# A nanobody against a Bacillus haynesii SDR oxidoreductase

The surface this nanobody covered ran from a helix near the target's N-terminus across the neighbouring strands to the end of the chain, mixing nonpolar side chains with polar groups. The target was an SDR family NAD(P)-dependent oxidoreductase from Bacillus haynesii, possibly one domain of it. Every structure and binding effect described here was computed, not measured.

Target sequence: MKKAMIIGASFGIGKALAKQLSAAGVEVGLAARRYELLAKLRDDLPGPSYIKKVDTADSERSSILLKELLDEMNWADAVFICSGVGYLEGEMDWSKEKETIDVNVTGFVSCSNVLMEHFIENGRGHLVGISSIAALRGSGGAVTYAASKAFVSNYLKGLRQKVKKLGCDEIAVTEI

Starting nanobody: EVQLVESGGGLVQAGGSLRLSCVASGINFEFALLAWYRQPPGNERDWVATILEDATSYADSVKGRFTVSRDNAKNTLYLQMNSLEPEDTATYYCWDMVRRIWGQGTLVTVSS

The predicted pose of the binder on its target:
Amino acid sequence: MKKAMIIGASFGIGKALAKQLSAAGVEVGLAARRYELLAKLRDDLPGPSYIKKVDTADSERSSILLKELLDEMNWADAVFICSGVGYLEGEMDWSKEKETIDVNVTGFVSCSNVLMEHFIENGRGHLVGISSIAALRGSGGAVTYAASKAFVSNYLKGLRQKVKKLGCDEIAVTEI
Amino acid sequence: EVQLVESGGGLVQAGGSLRLSCVASGINFEFALLAWYRQPPGNERDWVATILEDATSYADSVKGRFTVSRDNAKNTLYLQMNSLEPEDTATYYCWDMVRRIWGQGTLVTVSS
């Protein structure tokens, strides 16, 4: 792994990945909603990095912006899709549920398509998705969040099988 | 010259515990991105657990029973496996994500 894109890089597992990959000598492309957090993270990294303000809730615009980030990086051989949101059940609110679907489902698939197209063109790459469920406060959890992570896990399993059927032996799909 | 060596596997009865070790050599372990995978007999390798700095994550099938940890002074990744079930029978591998290097694996057999 030499160049990785991290989507959702401004906090949590995405921020931790950015720091560890850069310390291991990997060049990183960082995408998230808050540009100022990305700029601060870039300044703290020991190696080369690229940043792009991307909101994966807007899948059409985020696809364009991710392609721009790829062009700035010239290429990537890995992507970590770490973007995700979740709200507790006691906050029943269509706008929060919609945002969860837009980011964790629609946005996830859109990001996967952009990077998979790139990997297929290059004949190699590694797509890594975050399918694990983060603990949320409250009993019963967040219905839409839990469902969205089940979607991600199943999507990644299917994508791995599709890559095998296409004969792309140098492309890996991993959930973590 | 980079190697990952798993150990601590064996035969255990259901409900028992095992602790697996993965010793890394030829790398700066402090900055390694490491994960545990397992391969049940006749199946593909499945993700088990990941550790990044202080952050840990687990597959649903092992959450609450398995704990991943590391000791940087010993260049060692650990997997503590409690409440083992026959379905946990597999060869367990550690994996270096950045270098894409696998260990040779350690066999765990859980009898009913």
């Amino acid at each position: 792994m030499k160049k990785a894109m991290i989507i959702g890089a401004s906090f949590g597992i995405g921020k931790a990945l950015a720091k560890q990959l850069s310390a291991a000598g990997v060049e990183v492309g960082l995408a998230a909603r808050r540009y100022e957090l990305l700029a601060k993270l870039r300044d703290d990294l020991p190696g080369p990095s690229y940043i792009k303000k991307v909101d994966t809730a807007d899948s059409e615009r985020s696809s364009i912006l991710l392609k721009e980030l790829l062009d700035e990086m010239n290429w990537a051989d890995a992507v970590f899709i770490c973007s995700g949101v979740g709200y507790l059940e006691g906050e029943m609110d269509w706008s929060k549920e919609k945002e969860t679907i837009d980011v964790n489902v629609t946005g996830f698939v859109s990001c996967s398509n952009v990077l998979m197209e790139h990997f297929i063109e290059n004949g190699r790459g590694h797509l890594v998705g975050i399918s694990s469920i983060a603990a949320l406060r409250g009993s019963g959890g967040a219905v839409t969040y839990a469902a969205s992570k089940a979607f991600v896990s199943n999507y990644l399993k299917g994508l791995r099988q599709k890559v095998k059927k296409l004969g792309c032996d140098e492309i890996a799909v991993t959930e973590i | 010259e980079v190697q990952l060596v798993e150990s601590g596997g064996g035969l255990v009865q259901a409900g028992g515990s095992l602790r697996l070790s993965c010793v890394a050599s030829g790398i700066n372990f402090e900055f390694a991105l490491l994960a545990w995978y397992r391969q049940p007999p006749g199946n593909e390798r499945d993700w088990v657990a990941t550790i990044l700095e202080d952050a840990t994550s687990y597959a649903d099938s092992v959450k609450g029973r398995f704990t991943v940890s590391r000791d940087n002074a010993k260049n060692t990744l650990y997997l503590q496996m409690n409440s083992l079930e026959p379905e946990d029978t597999a060869t367990y591998y550690c994996w270096d994500m950045v270098r894409r290097i696998w260990g040779q694996g350690t066999l765990v057999t859980v009898s009913s």

Numbering runs sequentially along each chain, without an antibody scheme. Each round mutated the best design so far, the incumbent.

## 1. F31L and S57I

Phe31 in CDR1 and Ser57 in CDR2 had no assignable contacts, since the starting design lacked a reliable pose. Computed scoring placed F31L with S57I level with the start, which remained the incumbent. Leu31 lay against target Ala23 and Ile57 against target Ile13, but these nonpolar contacts brought no evident advantage.

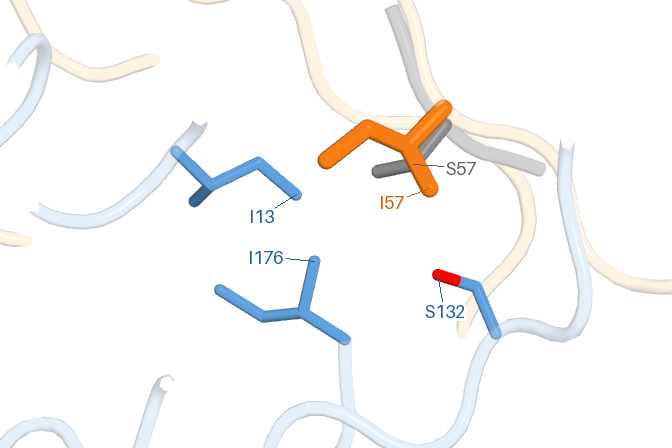
S57I near target Ile13, Ser132 and Ile176, with the old side chain gray, the new one orange and target residues blue. In every panel, a dashed line is a polar contact in that particular model; only those that persist from model to model count as bonds in the text.

## 2. F31T and L52I

Phe31 and CDR2's Leu52 likewise had no known partners. With F31T and L52I, the binder was expected to bind more tightly, and both were carried forward. Thr31 rested on target Ala23 and Ala24, and Ile52 on Ile13, Ala16 and Leu17. Compact, branched side chains probably suited this alanine-rich helix, though neither mutation could be credited alone.

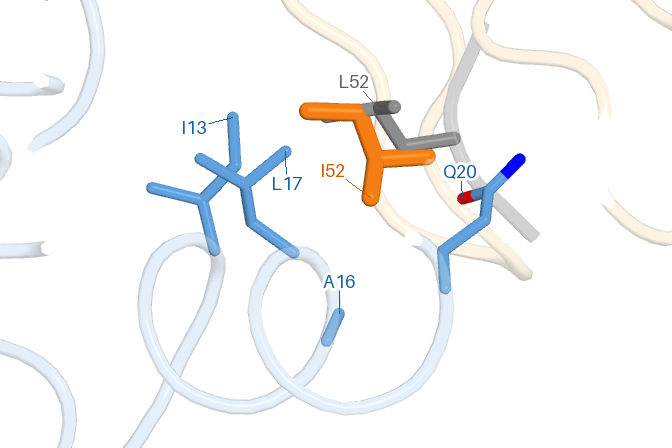
L52I beside target Ile13, Ala16, Leu17 and Gln20.

## 3. A32L and I52T

The backbone of CDR1's Ala32 hydrogen-bonded to target Gln20, while Ile52 covered Ile13, Ala16 and Leu17. Relative to the incumbent, A32L with I52T made a far poorer predicted binder. No dependable pose remained. Leucine may have crowded the helix, or threonine may have been too small and polar for the patch.

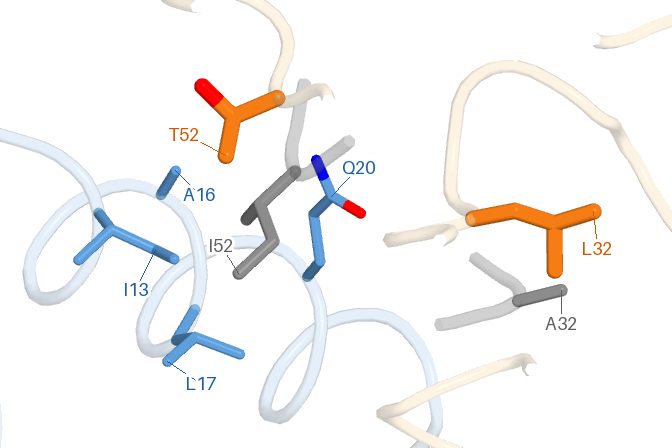
I52T and A32L with target Ile13, Ala16, Leu17 and Gln20.

## 4. T31A and R100S

Thr31 sat on target Ala23 and Ala24; CDR3's Arg100 only grazed Asp77, Gly125 and His126. Computed scoring put T31A with R100S below the incumbent. Ala31 kept both partners, but Ser100 found no stable contact, and the backbones of binder Ala32 and Glu53 lost their hydrogen bonds to target Gln20. A looser seat on the helix was a plausible cause.

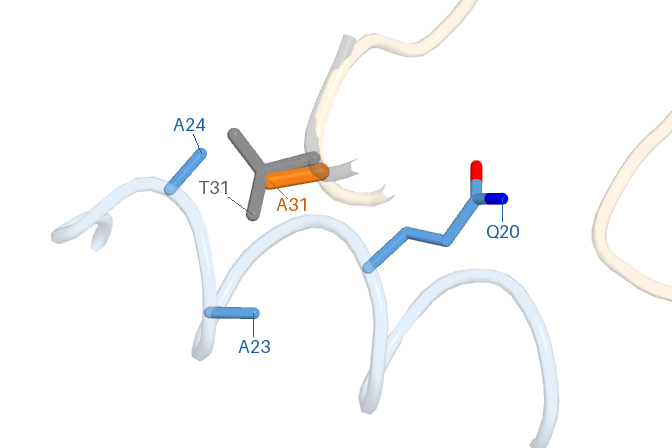
T31A beside target Gln20, Ala23 and Ala24.

## 5. L33Q and Y58H

CDR1's Leu33 bridged target Leu17 and Phe80, while CDR2's Tyr58 brushed Ser132. With L33Q and Y58H, the binder was expected to bind far less tightly, and its pose became uncertain. A polar amide between two hydrophobic residues seemed the likelier cause, given how little Tyr58 had touched.

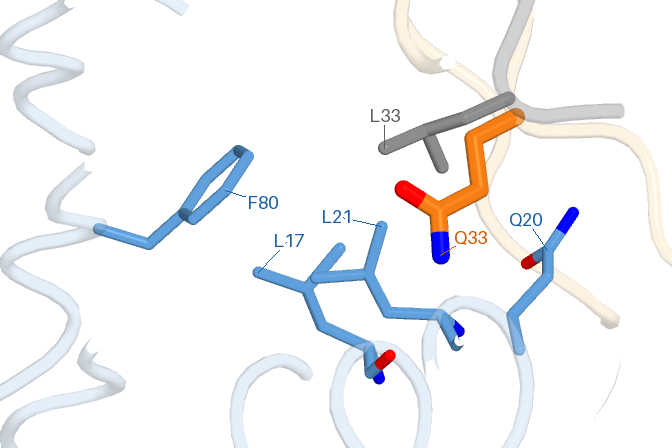
L33Q overlaid on the incumbent's pose, with target Leu17, Gln20, Leu21 and Phe80.

## 6. I52Q and V98K

Ile52 lay on target Ile13, Ala16 and Leu17, and CDR3's Val98 shared a backbone-to-backbone hydrogen bond with target Met1. I52Q with V98K gave a far poorer predicted binder than the incumbent, with no credible pose. Both replaced hydrocarbon with groups that are costly to remove from water, so either could have been responsible.

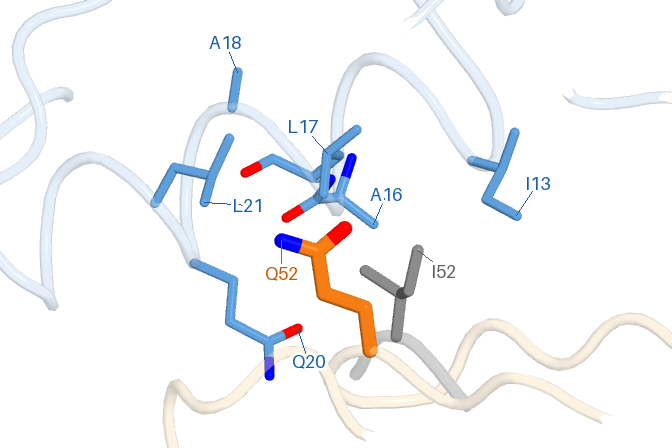
I52Q overlaid on the incumbent's pose, with target Ile13, Ala16, Leu17, Gln20 and Leu21.

## 7. S57I and Y58N

Ser57 skimmed target Ile13, Ser132 and Ile176, and Tyr58 skimmed Ser132. Computed scoring left S57I with Y58N about level with the incumbent, which stayed. Ile57 packed against target Ile13, Asn58 remained marginal, and binder Lys63 no longer sat near the like-charged target Lys149. These apparently helpful changes yielded no net gain.

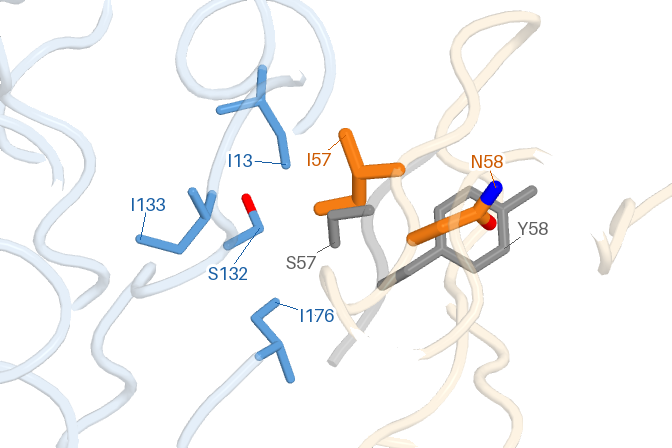
S57I and Y58N near target Ile13, Ser132, Ile133 and Ile176.

## 8. A55F and Y58W

CDR2's Ala55 rested on target Ile13, and Tyr58 lightly met Ser132. With A55F and Y58W, the binder was expected to bind about as tightly, so neither was kept. Phe55 spread over target Gly12, Ile13 and Ala16, while Trp58 stayed peripheral. Binder Asp60 lost its salt bridge to target Lys149, perhaps offsetting the extra packing.

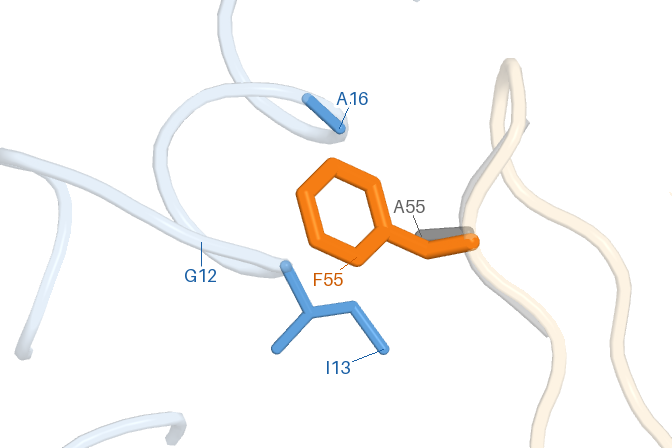
A55F beside target Gly12, Ile13 and Ala16.

## 9. I52Q and R100T

Ile52 covered target Ile13, Ala16 and Leu17; Arg100 grazed Asp77, Gly125 and His126. Against the incumbent, I52Q with R100T made a far poorer predicted binder, again without a settled pose. All three variants with a polar residue at 52 had now lost the pose, suggesting a need for hydrocarbon there, although each carried a second mutation.

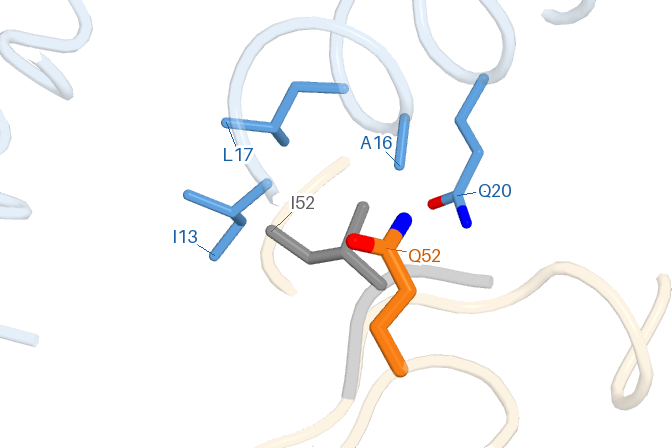
I52Q with target Ile13, Ala16, Leu17 and Gln20.

## 10. Y58D and V98I

Tyr58 brushed target Ser132, and Val98 paired its backbone with Met1. Computed scoring placed Y58D with V98I alongside the incumbent, and neither was retained. Asp58 formed a backbone hydrogen bond to target Ser132, while Ile98 kept the Met1 bond and reached Leu21. The binder's Lys63 no longer neighboured target Lys149, but its Glu53 stopped packing on Ala16, so gains and losses may have cancelled.

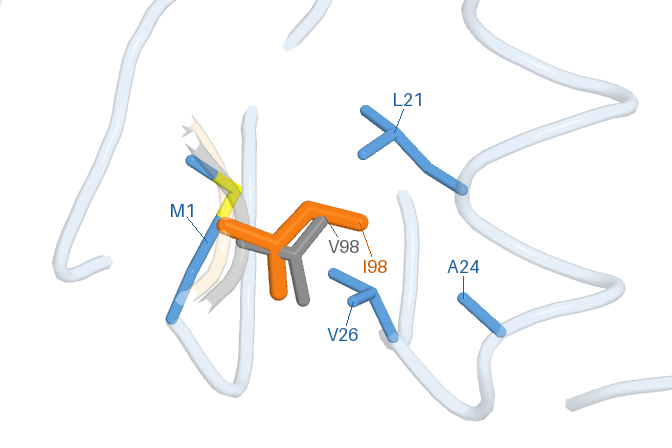
V98I among target Met1, Leu21, Ala24 and Val26.

## 11. E30D and R100N

CDR1's Glu30 only skirted target Gln20, as Arg100 did Asp77, Gly125 and His126. With E30D and R100N, the binder was expected to bind less tightly. Asp30 still skirted Gln20, and Asn100 grazed only His126. Binder Leu33 traded target Phe80 for Gln20 and Leu21, and both backbone bonds to Gln20 disappeared, losses that apparently outweighed a new salt bridge from binder Glu44 to target Arg160. Round 4 had lost the same bonds, hinting that Arg100 steadied the pose.

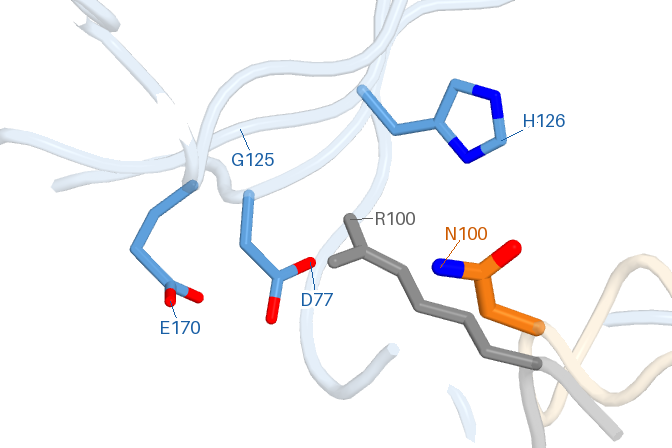
R100N near target Asp77, Gly125, His126 and Glu170.

## 12. S57L and M97I

Ser57 skimmed target Ile13, Ser132 and Ile176, while CDR3's Met97 packed against Phe80 and Ile176. S57L with M97I made a better predicted binder and became the incumbent. Leu57 settled on target Ile13, Ile97 kept methionine's partners, and binder Val98 gained packing on target Met1. Since Ile57 had reached Ile13 without evident benefit, leucine's shape or the stiffer side chain at 97 may have mattered.

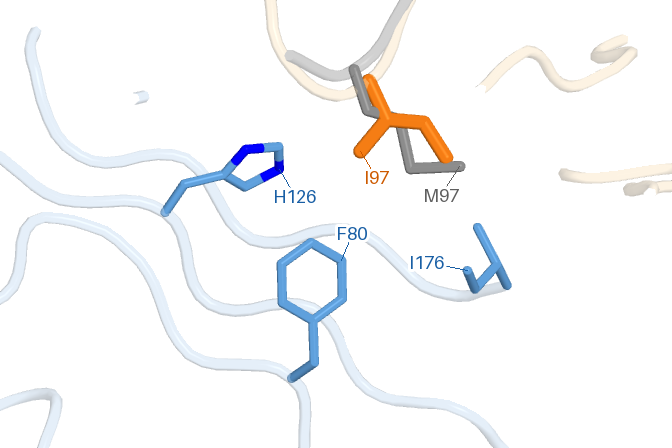
M97I beside target Phe80, His126 and Ile176.

## 13. A55V and V98I

Ala55 now had no persistent contact, while Val98 both hydrogen-bonded to and packed on target Met1. Computed scoring placed A55V with V98I far above the incumbent, and both were carried forward. Val55 just reached target Ile13 and Ala16, Ile98 added Leu21, and binder Arg100 gained packing on target Ala172. Isoleucine's extra carbon plausibly filled space beside Leu21, but V98I had brought no net gain in round 10, so its companions probably mattered too.

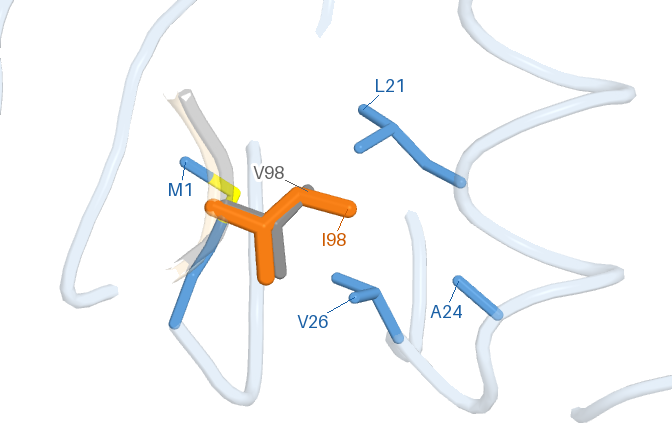
V98I with target Met1, Leu21, Ala24 and Val26.

## 14. W95K and R99H

In CDR3, Trp95 lightly touched target His126 and Thr174, and Arg99 had no regular partner. With W95K and R99H, the binder was expected to bind just as tightly, leaving the incumbent in place. Lys95 hydrogen-bonded to target Thr174, His99 stayed unengaged, and binder Asp46 formed a salt bridge with target Lys157. Competition from water may have limited the value of these polar contacts.

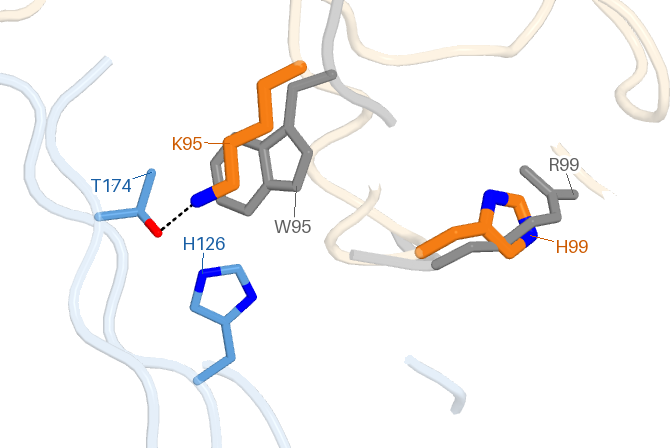
W95K and R99H near target His126 and Thr174.

## 15. L33M and Y58W

Leu33 spanned target Leu17 and Phe80, and Tyr58 brushed Ser132. Relative to the incumbent, L33M with Y58W made a far poorer predicted binder. Met33 touched target Leu17, Gln20 and Leu21 but missed Phe80, and binder Ile98 stopped packing on target Met1. Trp58 remained marginal and had been tolerated in round 8, which pointed to position 33 needing leucine's shape as well as its hydrophobicity.

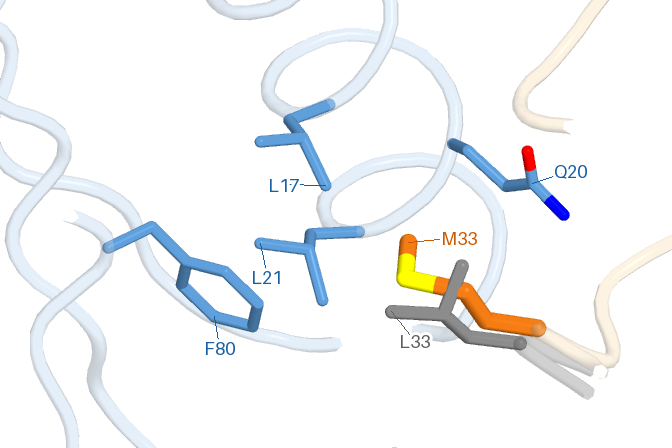
L33M among target Leu17, Gln20, Leu21 and Phe80.

## 16. E53D and W95K

CDR2's Glu53 packed on target Ala16 and Gln20, with a backbone hydrogen bond to the latter; Trp95 grazed His126 and Thr174. Computed scoring put E53D with W95K level with the incumbent, which stayed. The shorter Asp53 lost the packing but kept the bond, perhaps the more important contact. Binder Lys95 and Asp46 again engaged target Thr174 and Lys157, while binder Ile97 left target Phe80.

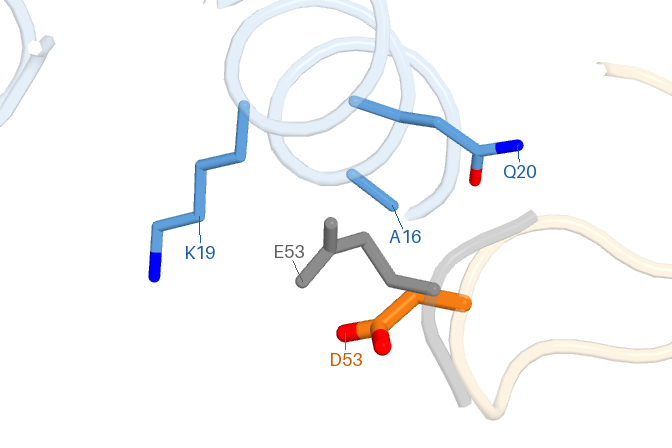
E53D beside target Ala16, Lys19 and Gln20.

## 17. D54T and W95K

CDR2's Asp54 had no lasting contact, and Trp95 grazed target His126 and Thr174. With D54T and W95K, the binder was expected to bind about as tightly, and neither was adopted. Thr54 also stayed clear. Binder Lys95, Asp46 and Glu44 bonded to target Thr174, Lys157 and Gln161 respectively, but binder Ile97 again lost target Phe80, possibly cancelling those gains.

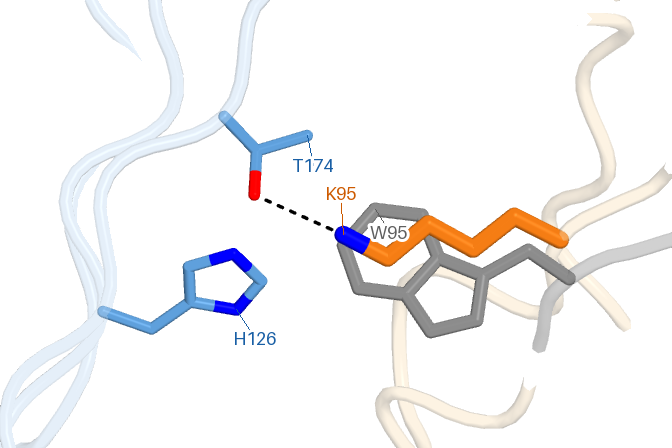
W95K near target His126 and Thr174.

## What the predictions favor

The best design came from round 13 and carried F31T, L52I, A55V, S57L, M97I and V98I. It had a confidently modelled interface and was predicted to bind far better than the start.

Final nanobody: EVQLVESGGGLVQAGGSLRLSCVASGINFETALLAWYRQPPGNERDWVATIIEDVTLYADSVKGRFTVSRDNAKNTLYLQMNSLEPEDTATYYCWDIIRRIWGQGTLVTVSS

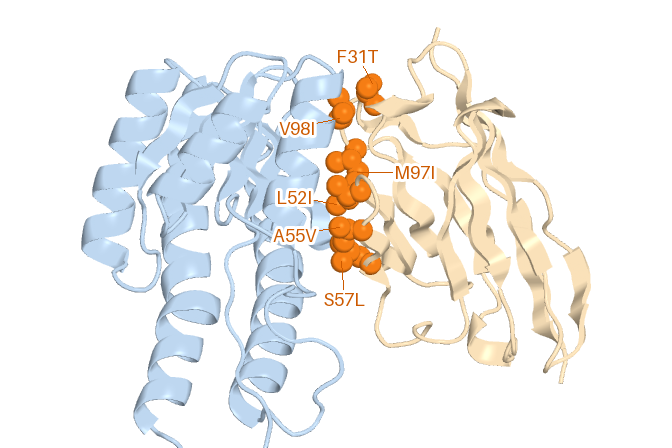
The final complex, with the target pale blue, the binder pale orange and side chains that differ from the start as orange spheres.

The predictions favored branched hydrophobic side chains on the target's nonpolar helix and strands: Leu33 between target Leu17 and Phe80, Ile52 on Ala16 and Leu17, Leu57 on Ile13, Ile97 on Phe80 and Ile176, and Ile98 on Met1 and Leu21. Compact Thr31 suited target Ala23 and Ala24, with Val55 at the edge of the helix contact. Because mutations came in pairs, individual contributions remained inferences.

Polar contacts appeared to position this core. The backbones of binder Ala32 and Glu53 bonded to target Gln20, and that of Ile98 to target Met1. Binder Arg100 bonded to the backbone of target Gly125 and lay against His126 and Ala172. From the framework, Tyr37 bonded to the backbone of target Glu175, Trp47 covered target Ile176, and Asp60 paired with target Lys149.

The modelled results argued against polar residues at binder positions 33 and 52, methionine at 33 and shortening Arg100, and more tentatively against bulk at 32 or charge at 98. Extra aromatic bulk at 55 or 58 and added polar contacts around 95 brought no predicted gain.